# Side-chain chemistry of a minibinder against Vibrio ZapC

The site on ZapC, a cell division protein from Vibrio, posed a mixed chemical problem. Greasy side chains lay among charged ones, across helices, strands and loops, so a binder had to cover nonpolar surface while finding partners for the polar groups it shielded from water. Every structure and binding outcome here was computed, not measured.

Target sequence: MEEIAKMLKPTNHWKWCFDKKENALFLSGLADGMAYQSNIPTKLLVDCALCTNEFTVDDAANFNSFKESTNGLPLSQVRQDELILACVAIRRFHKPVQPKSWFFDFQGGGYAPEEGELVYLKNSLNQGLFVVVESGENASVCISVDLEGFFLNGSKLLPFCHPIKVMHDRLARAELVDSFAPVALVG

Starting binder, 67 residues: QKKPYNYGNIRFKNENEEERELIYELQKAVDKGDEIDKKELEELLEEAKEVQKSEKAKKIADFFFRQ

Co-folded model of the target and the binder:
Amino acid sequence: MEEIAKMLKPTNHWKWCFDKKENALFLSGLADGMAYQSNIPTKLLVDCALCTNEFTVDDAANFNSFKESTNGLPLSQVRQDELILACVAIRRFHKPVQPKSWFFDFQGGGYAPEEGELVYLKNSLNQGLFVVVESGENASVCISVDLEGFFLNGSKLLPFCHPIKVMHDRLARAELVDSFAPVALVG
Amino acid sequence: QKKPYNYGNIRFKNENEEERELIYELQKAVDKGDEIDKKELEELLEEAKEVQKSEKAKKIADFFFRQ
């Protein structure tokens, strides 16, 4: 069976639409008539997200870049597609937010990731892997790639595909070891 | 305290409640990967045919099992 025939790839039918009934940003026109529903709260969407937008050449480039960045994660194809689309949506349509670094332990500092890098975050409860979607001077928007999510504290869970902005002194460069056992690398 | 299952954000345009539930069950099956037994998978696919008996149910299943 040709695996290529079932891979999700951008086409000219992909279109961003805001669905007023669901009160959510959607990407429609995926394979088999399917759609992706973004988890960005409407109040955190940039104004242009509230109308129809083309899936642009830049969106496609970002899709392909995040696909490369997330290859090798222990995710099914469907979950990887969801993560990639979350990255593209957040990069394009999420309003700027302030860092919420107090949920995370310091990890040395002096490291500034690039977009698409995998980073490791930890606190007293757990540790987990994140992909960087947008990197600024001192902080980056990171998206959880763990299906189980990441406990920010005893009562708050950051779900799979949800973003959080974190100061760089909380991030550690990550490298996948033993395929599914990520280890923090300190620069 | 158990976390709610994350059923993901893949949807079918204008899905009804039965189609949404099918998507949820298919996502769970895909997440199990090699751990789902063959009998359980066959029962899920047969239920999908019963619930919708339509080209939509087939398209939904094809999307989730194309890997």

Each mutant was made from the best design so far, called the parent, and compared with it. Changes were carried forward only where stated.

## 1. Asn6Ser and Arg66Tyr

The verdict on Asn6Ser with Arg66Tyr was a predicted loss. In the parent's loops, Asn6 had made a backbone hydrogen bond to target Arg79, and Arg66 a salt bridge with target Asp81. The mutant could not be placed reliably. Removing the charge may have hurt, but the two changes were not separated.

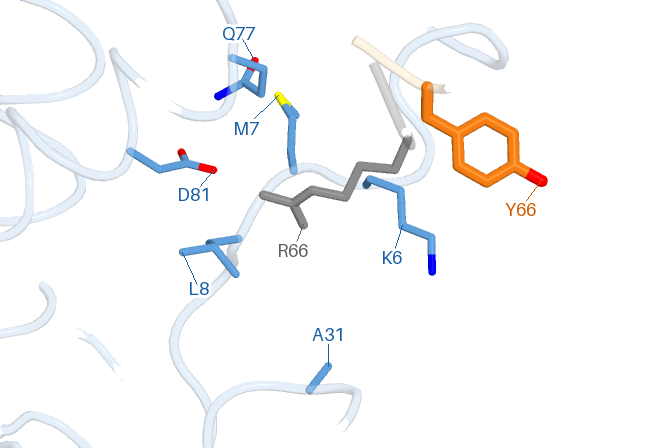
Arg66Tyr, with the old side chain gray, the new one orange, and target residues including Lys6, Gln77 and Asp81 blue. Throughout, dashed lines are the polar contacts of just the one model drawn; the text counts only contacts that most of the models share.

## 2. Tyr7Leu

The Tyr7Leu mutant was predicted to bind less strongly. Binder Tyr7, in a loop, had only grazed target Arg79, and the leucine version had no dependable binding geometry. So slight a contact did not explain the loss.

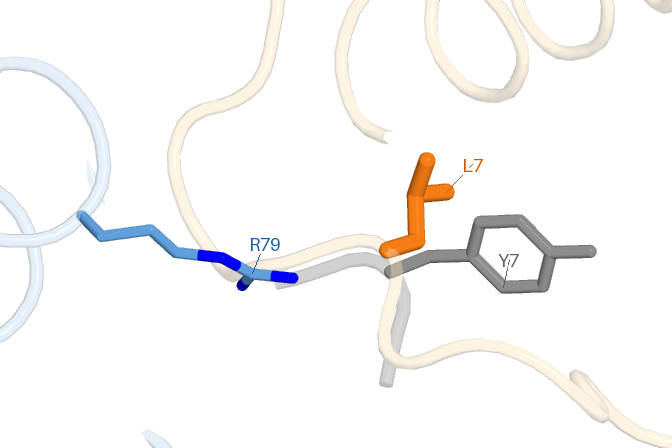
Tyr7Leu beside target Arg79.

## 3. Arg11Gln and Phe12Val

With Arg11Gln and Phe12Val, the binder was modelled as binding far less tightly than the parent. On its first strand, Arg11 had paired backbones with target Ala35 and hydrogen-bonded to target Gln37, while Phe12 lay against target Gly33 and Met34. No convincing complex emerged, perhaps because the shorter side chains no longer supported that pairing.

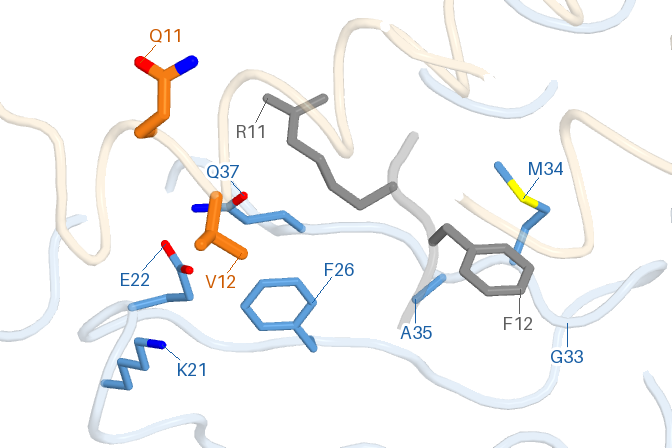
Arg11Gln and Phe12Val laid onto the parent's pose, near target Gly33, Met34, Ala35 and Gln37.

## 4. Ile10Phe and Lys13Leu

The binder was altered by Ile10Phe and Lys13Leu, and its predicted grip tightened. On the first strand, Ile10 had touched only target Met34, whereas Phe10 reached a pocket of target Leu8, Leu30, Tyr36, Val78, Asp81, Glu82 and Leu85. In the following loop, Lys13 had skimmed target Gly33, whereas Leu13 rested on it and formed a backbone-to-backbone hydrogen bond. Binder Phe63 lost contact with target Val78.

Burying the larger ring and extending the strand pairing could both have helped. This mutant became the parent.

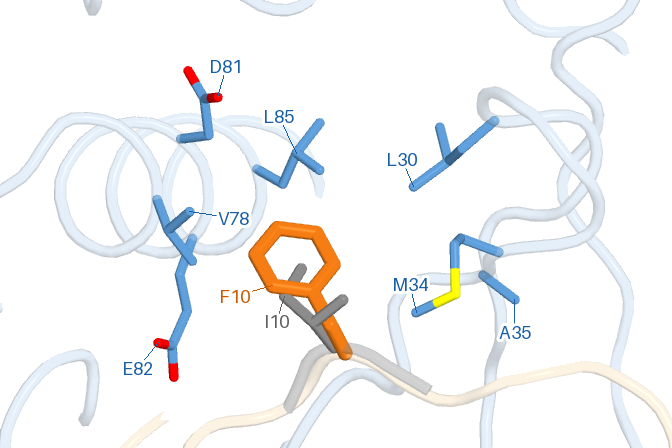
Ile10Phe among target Leu30, Met34, Val78, Asp81, Glu82 and Leu85.

## 5. Arg11Phe and Arg20His

Arg11Phe with Arg20His was judged a large predicted loss. Binder Arg11 had lain against target Phe26 while bonding to target Ala35 and Gln37; Arg20, in the binder's first helix, had no consistent partner. The mutant's placement was uncertain. Phenylalanine lacks arginine's hydrogen-bonding groups, a plausible cause, although His20 may have contributed.

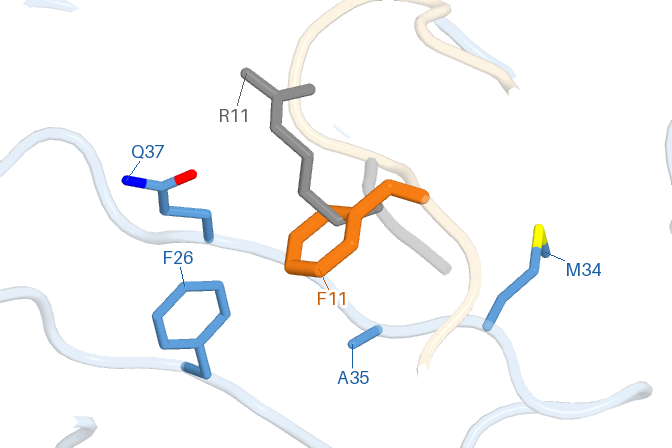
Arg11Phe near target Phe26, Ala35 and Gln37.

## 6. Gln27Arg

The Gln27Arg mutant was expected to bind less strongly. Gln27, in the binder's first helix, had leaned on target Arg79. Arg27 kept that contact and gained a salt bridge with target Glu82, but brought two positive charges together.

Elsewhere, binder Asn6 and Asn9 gained hydrogen bonds to target Arg79 and Asn39 respectively, binder Arg11 bridged to target Glu22, and Asn9 stopped packing against target Gln37. Repulsion from Arg79 may have outweighed the new bonds.

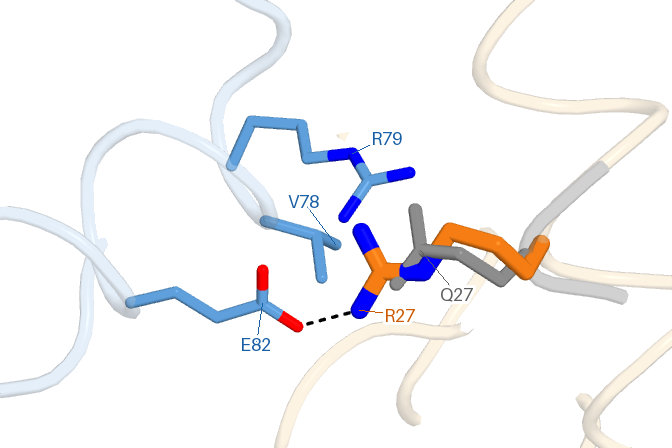
Gln27Arg beside target Val78, Arg79 and Glu82.

## 7. Arg20Tyr and Lys59Glu

Carrying Arg20Tyr and Lys59Glu, the binder was computed to bind much less tightly than the parent. Binder Arg20 had made no lasting contact, but Lys59, in the third helix, had rested on target Asp32. No trustworthy arrangement was found. A glutamate facing that aspartate was the likelier culprit, though it was never tested alone.

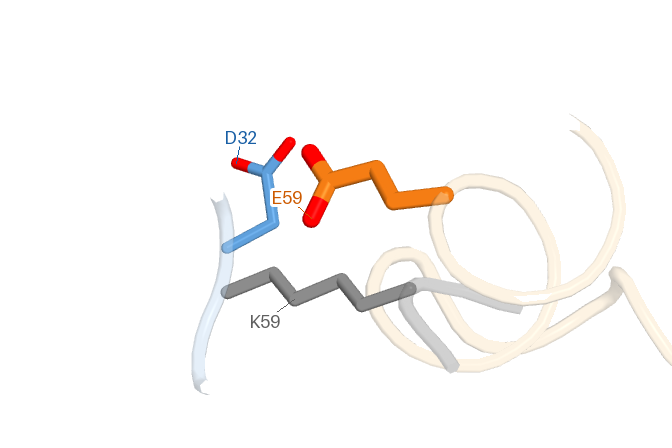
Lys59Glu beside target Asp32.

## 8. Lys3Glu and Asp31Glu

Lys3Glu and Asp31Glu together greatly loosened the modelled grip. Binder loop residue Lys3 had touched target Leu157, and Asp31, in the first helix, had formed a salt bridge with target Arg79. The mutant lacked a clear binding mode. Either the charge reversal or the longer acid could have spoiled the fit.

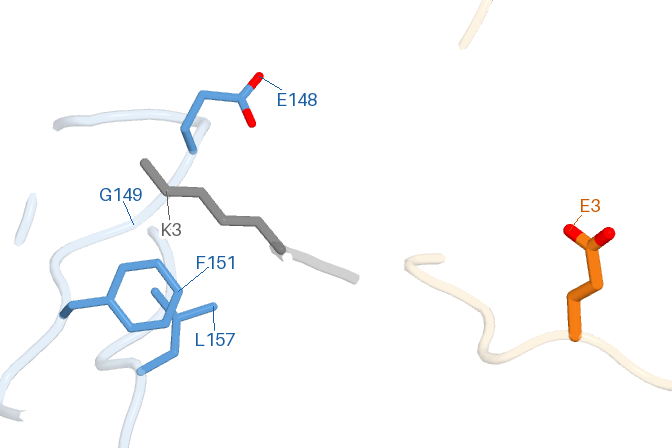
Lys3Glu laid onto the parent's pose, near target Glu148, Phe151 and Leu157.

## 9. Phe10Thr

For Phe10Thr, the verdict was a large predicted loss. Binder Phe10 had occupied the pocket around target Leu30, Tyr36 and Leu85, and with threonine the binder could not be positioned reliably. A small, polar side chain presumably left that space unfilled.

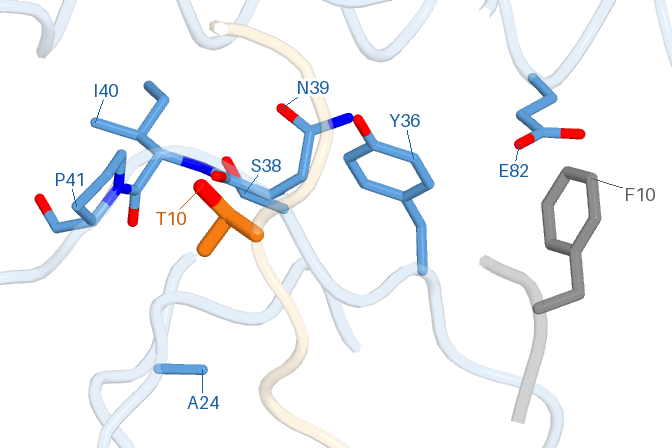
Phe10Thr laid onto the parent's pose, with target Tyr36, Ser38, Asn39 and Glu82.

## 10. Asn9Leu

The Asn9Leu mutant was predicted to bind far less strongly. Just before the binder's first strand, Asn9 had nestled against target Tyr36, Gln37 and Glu82, hydrogen-bonding to the Gln37 backbone and, through its own backbone, to Glu82. Leucine gave no well-defined complex. It is similar in size but has no side-chain amide, suggesting that polarity mattered here.

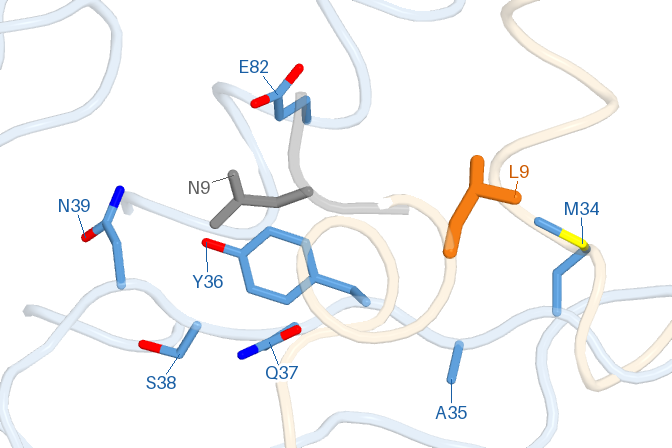
Asn9Leu laid onto the parent's pose, near target Tyr36, Gln37 and Glu82.

## 11. Arg66Pro

With Arg66Pro, the binder was computed to bind more tightly than the parent. In that parent, loop residue Arg66 no longer bridged to target Asp81 and merely brushed target Ala5, Lys6 and Met7. Pro66 settled against Lys6. Proline may have stiffened the binder's tail or relieved repulsion from the lysine. This mutant became the parent.

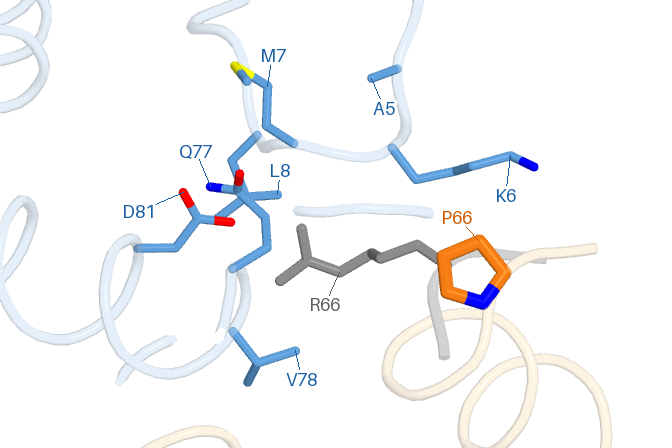
Arg66Pro near target Ala5, Lys6, Met7 and Asp81.

## 12. Leu13Phe and Lys59Leu

The binder received Leu13Phe and Lys59Leu, and its predicted grip loosened sharply. Binder Leu13 had paired backbones with target Gly33, and Lys59 had lain against target Asp32. The mutant's position was unresolved. Extra bulk in the loop or the loss of a positive charge beside the aspartate could have been responsible.

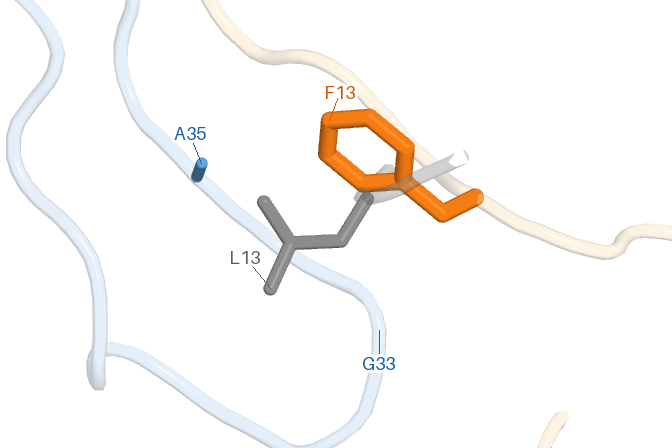
Leu13Phe beside target Gly33 and Ala35.

## 13. Arg11Met

Arg11Met came out as a large predicted loss. Binder Arg11 had combined packing against target Phe26 with hydrogen bonds to target Ala35 and Gln37, and methionine yielded no credible placement. A long, flexible side chain was apparently insufficient without arginine's charged, hydrogen-bonding tip.

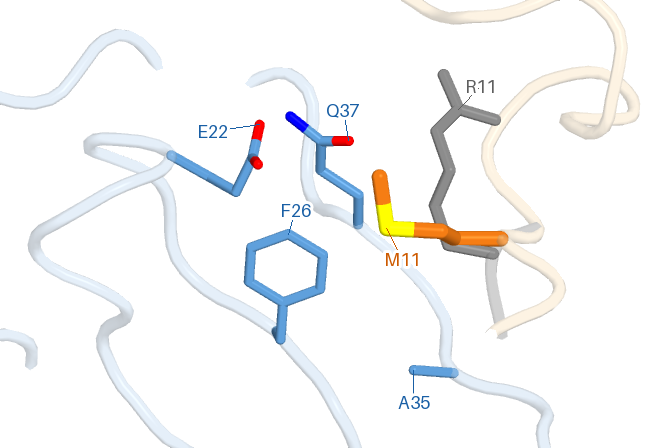
Arg11Met among target Glu22, Phe26, Ala35 and Gln37.

## 14. Asn6Met and Arg11Gln

The mutant with Asn6Met and Arg11Gln was expected to bind much less strongly. Binder Asn6 had bonded through its backbone to target Arg79, while Arg11 engaged target Phe26, Ala35 and Gln37. The new contacts could not be established. Glutamine, though polar, probably lacked arginine's reach or charge; the share of Met6 remained unknown.

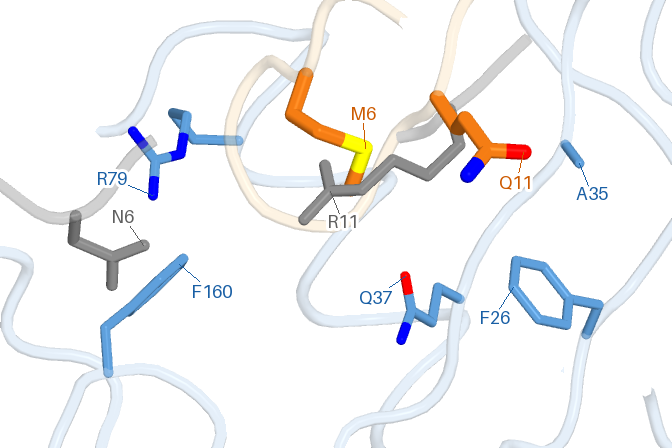
Arg11Gln and Asn6Met with target Phe26, Ala35, Gln37 and Arg79.

## 15. Phe10Leu and Asp31Gly

Bearing Phe10Leu and Asp31Gly, the binder was modelled as binding far less tightly than the parent. Binder Phe10 had filled the pocket, and Asp31 had paired with target Arg79. No reliable complex resulted. Leucine may have underfilled the pocket, while glycine removed the acid and could have weakened the first helix.

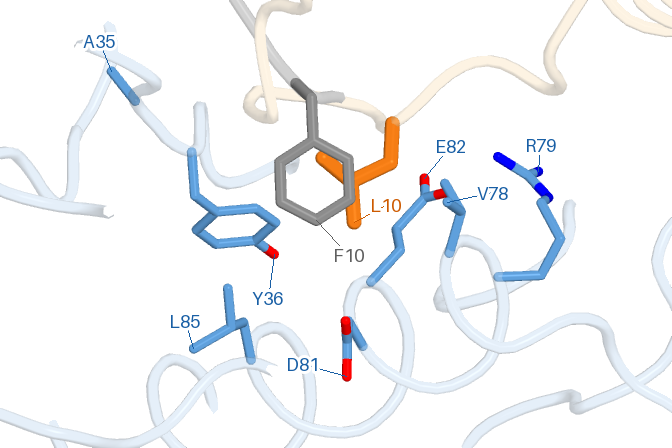
Phe10Leu among target Tyr36, Val78, Glu82 and Leu85.

## 16. Leu13Phe

The binder was altered by Leu13Phe alone, which greatly loosened its computed grip. Leu13 had held a backbone hydrogen bond to target Gly33, and the mutant had no dependable geometry. This change therefore did harm without Lys59Leu. The bond itself needs no side chain, but the bulkier ring may have displaced the loop.

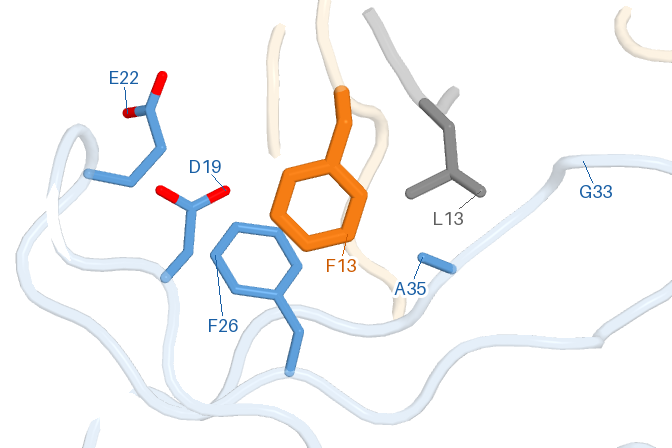
Leu13Phe laid onto the parent's pose, near target Phe26, Gly33 and Ala35.

## 17. Asn9Trp and Pro66Gln

The verdict on Asn9Trp with Pro66Gln was a large predicted loss. Binder Asn9 had bonded to target Gln37 and Glu82, and Pro66 had touched target Lys6. Where the mutant sat was unclear. Tryptophan, like leucine, removed the amide at position 9, and giving up proline may have added to the cost.

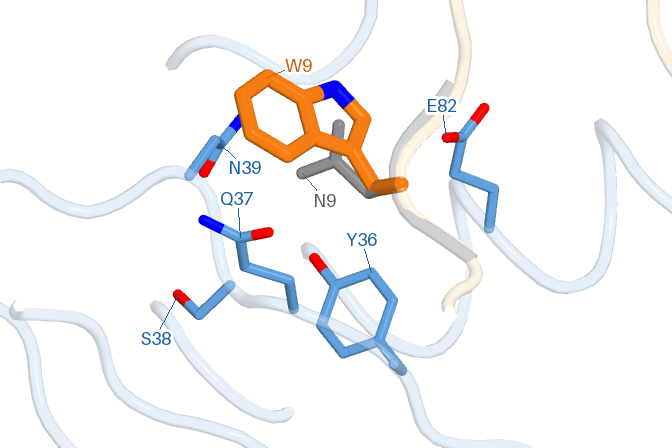
Asn9Trp near target Tyr36, Gln37, Asn39 and Glu82.

## 18. Glu25Lys and Lys53Asn

The mutant with Glu25Lys and Lys53Asn was predicted to bind more strongly. Neither binder position 25, in the first helix, nor 53, in a loop, touched the target consistently before or after. Elsewhere, binder Phe12 gained contact with target Asp32, and Pro66 with target Ala5. The effect was presumably indirect, and the contacts did not reveal its cause. Both changes were kept.

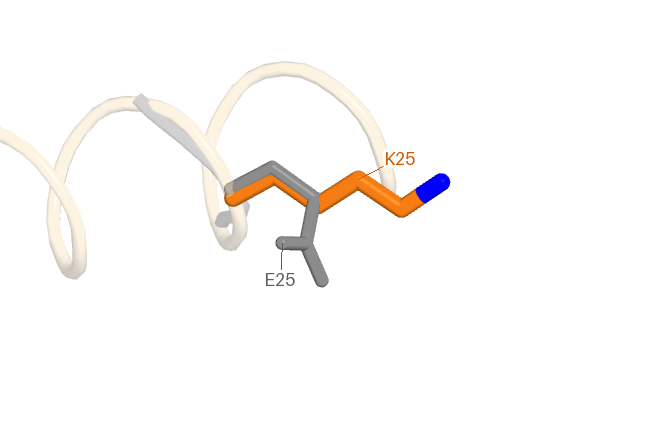
Glu25Lys, with no target residue close enough to be drawn.

## The final design

Mutant 18 was the best overall and was predicted to bind far better than the starting design. It carried Ile10Phe, Lys13Leu, Glu25Lys, Lys53Asn and Arg66Pro, and its interface was modelled with confidence.

Final sequence: QKKPYNYGNFRFLNENEEERELIYKLQKAVDKGDEIDKKELEELLEEAKEVQNSEKAKKIADFFFPQ

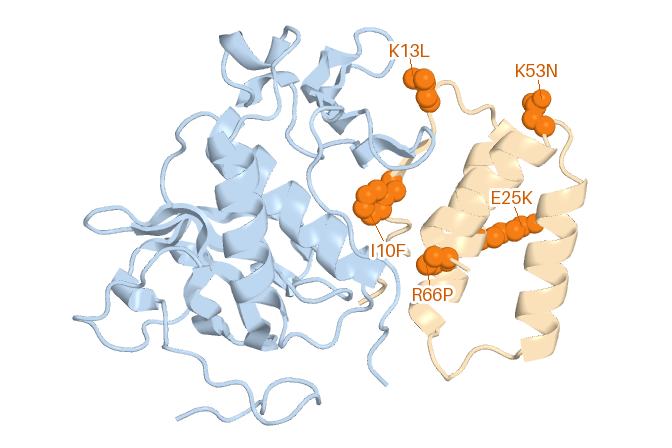
The final complex, with the target pale blue, the binder pale orange and side chains that differ from the start as orange spheres.

## What ZapC wanted from a binder

The predictions favored a binder segment pairing backbones with target Gly33, Ala35 and Gln37. Along it, they preferred a small amide at position 9, an aromatic ring at 10 to fill the pocket, arginine at 11 and leucine at 13, with Phe12 lying over target Asp32 to Met34.

Around this core, the best model placed binder Asn6, neutral Gln27 and acidic Asp31 at target Arg79, basic Lys59 and Arg20 at target Asp32 and Glu22 respectively, and Pro66 against target Ala5 and Lys6. Binder Lys3 reached target Glu148, Phe151 and Leu157, while binder Val30, Phe63 and Phe64 covered target Val78 and Met34. Most of these outer positions were never tested singly.

The predictions argued against a small polar residue in the pocket, hydrophobic replacements for binder Asn9, giving up Arg11, phenylalanine at 13, and a positive charge beside target Arg79, even one that brought new bonds.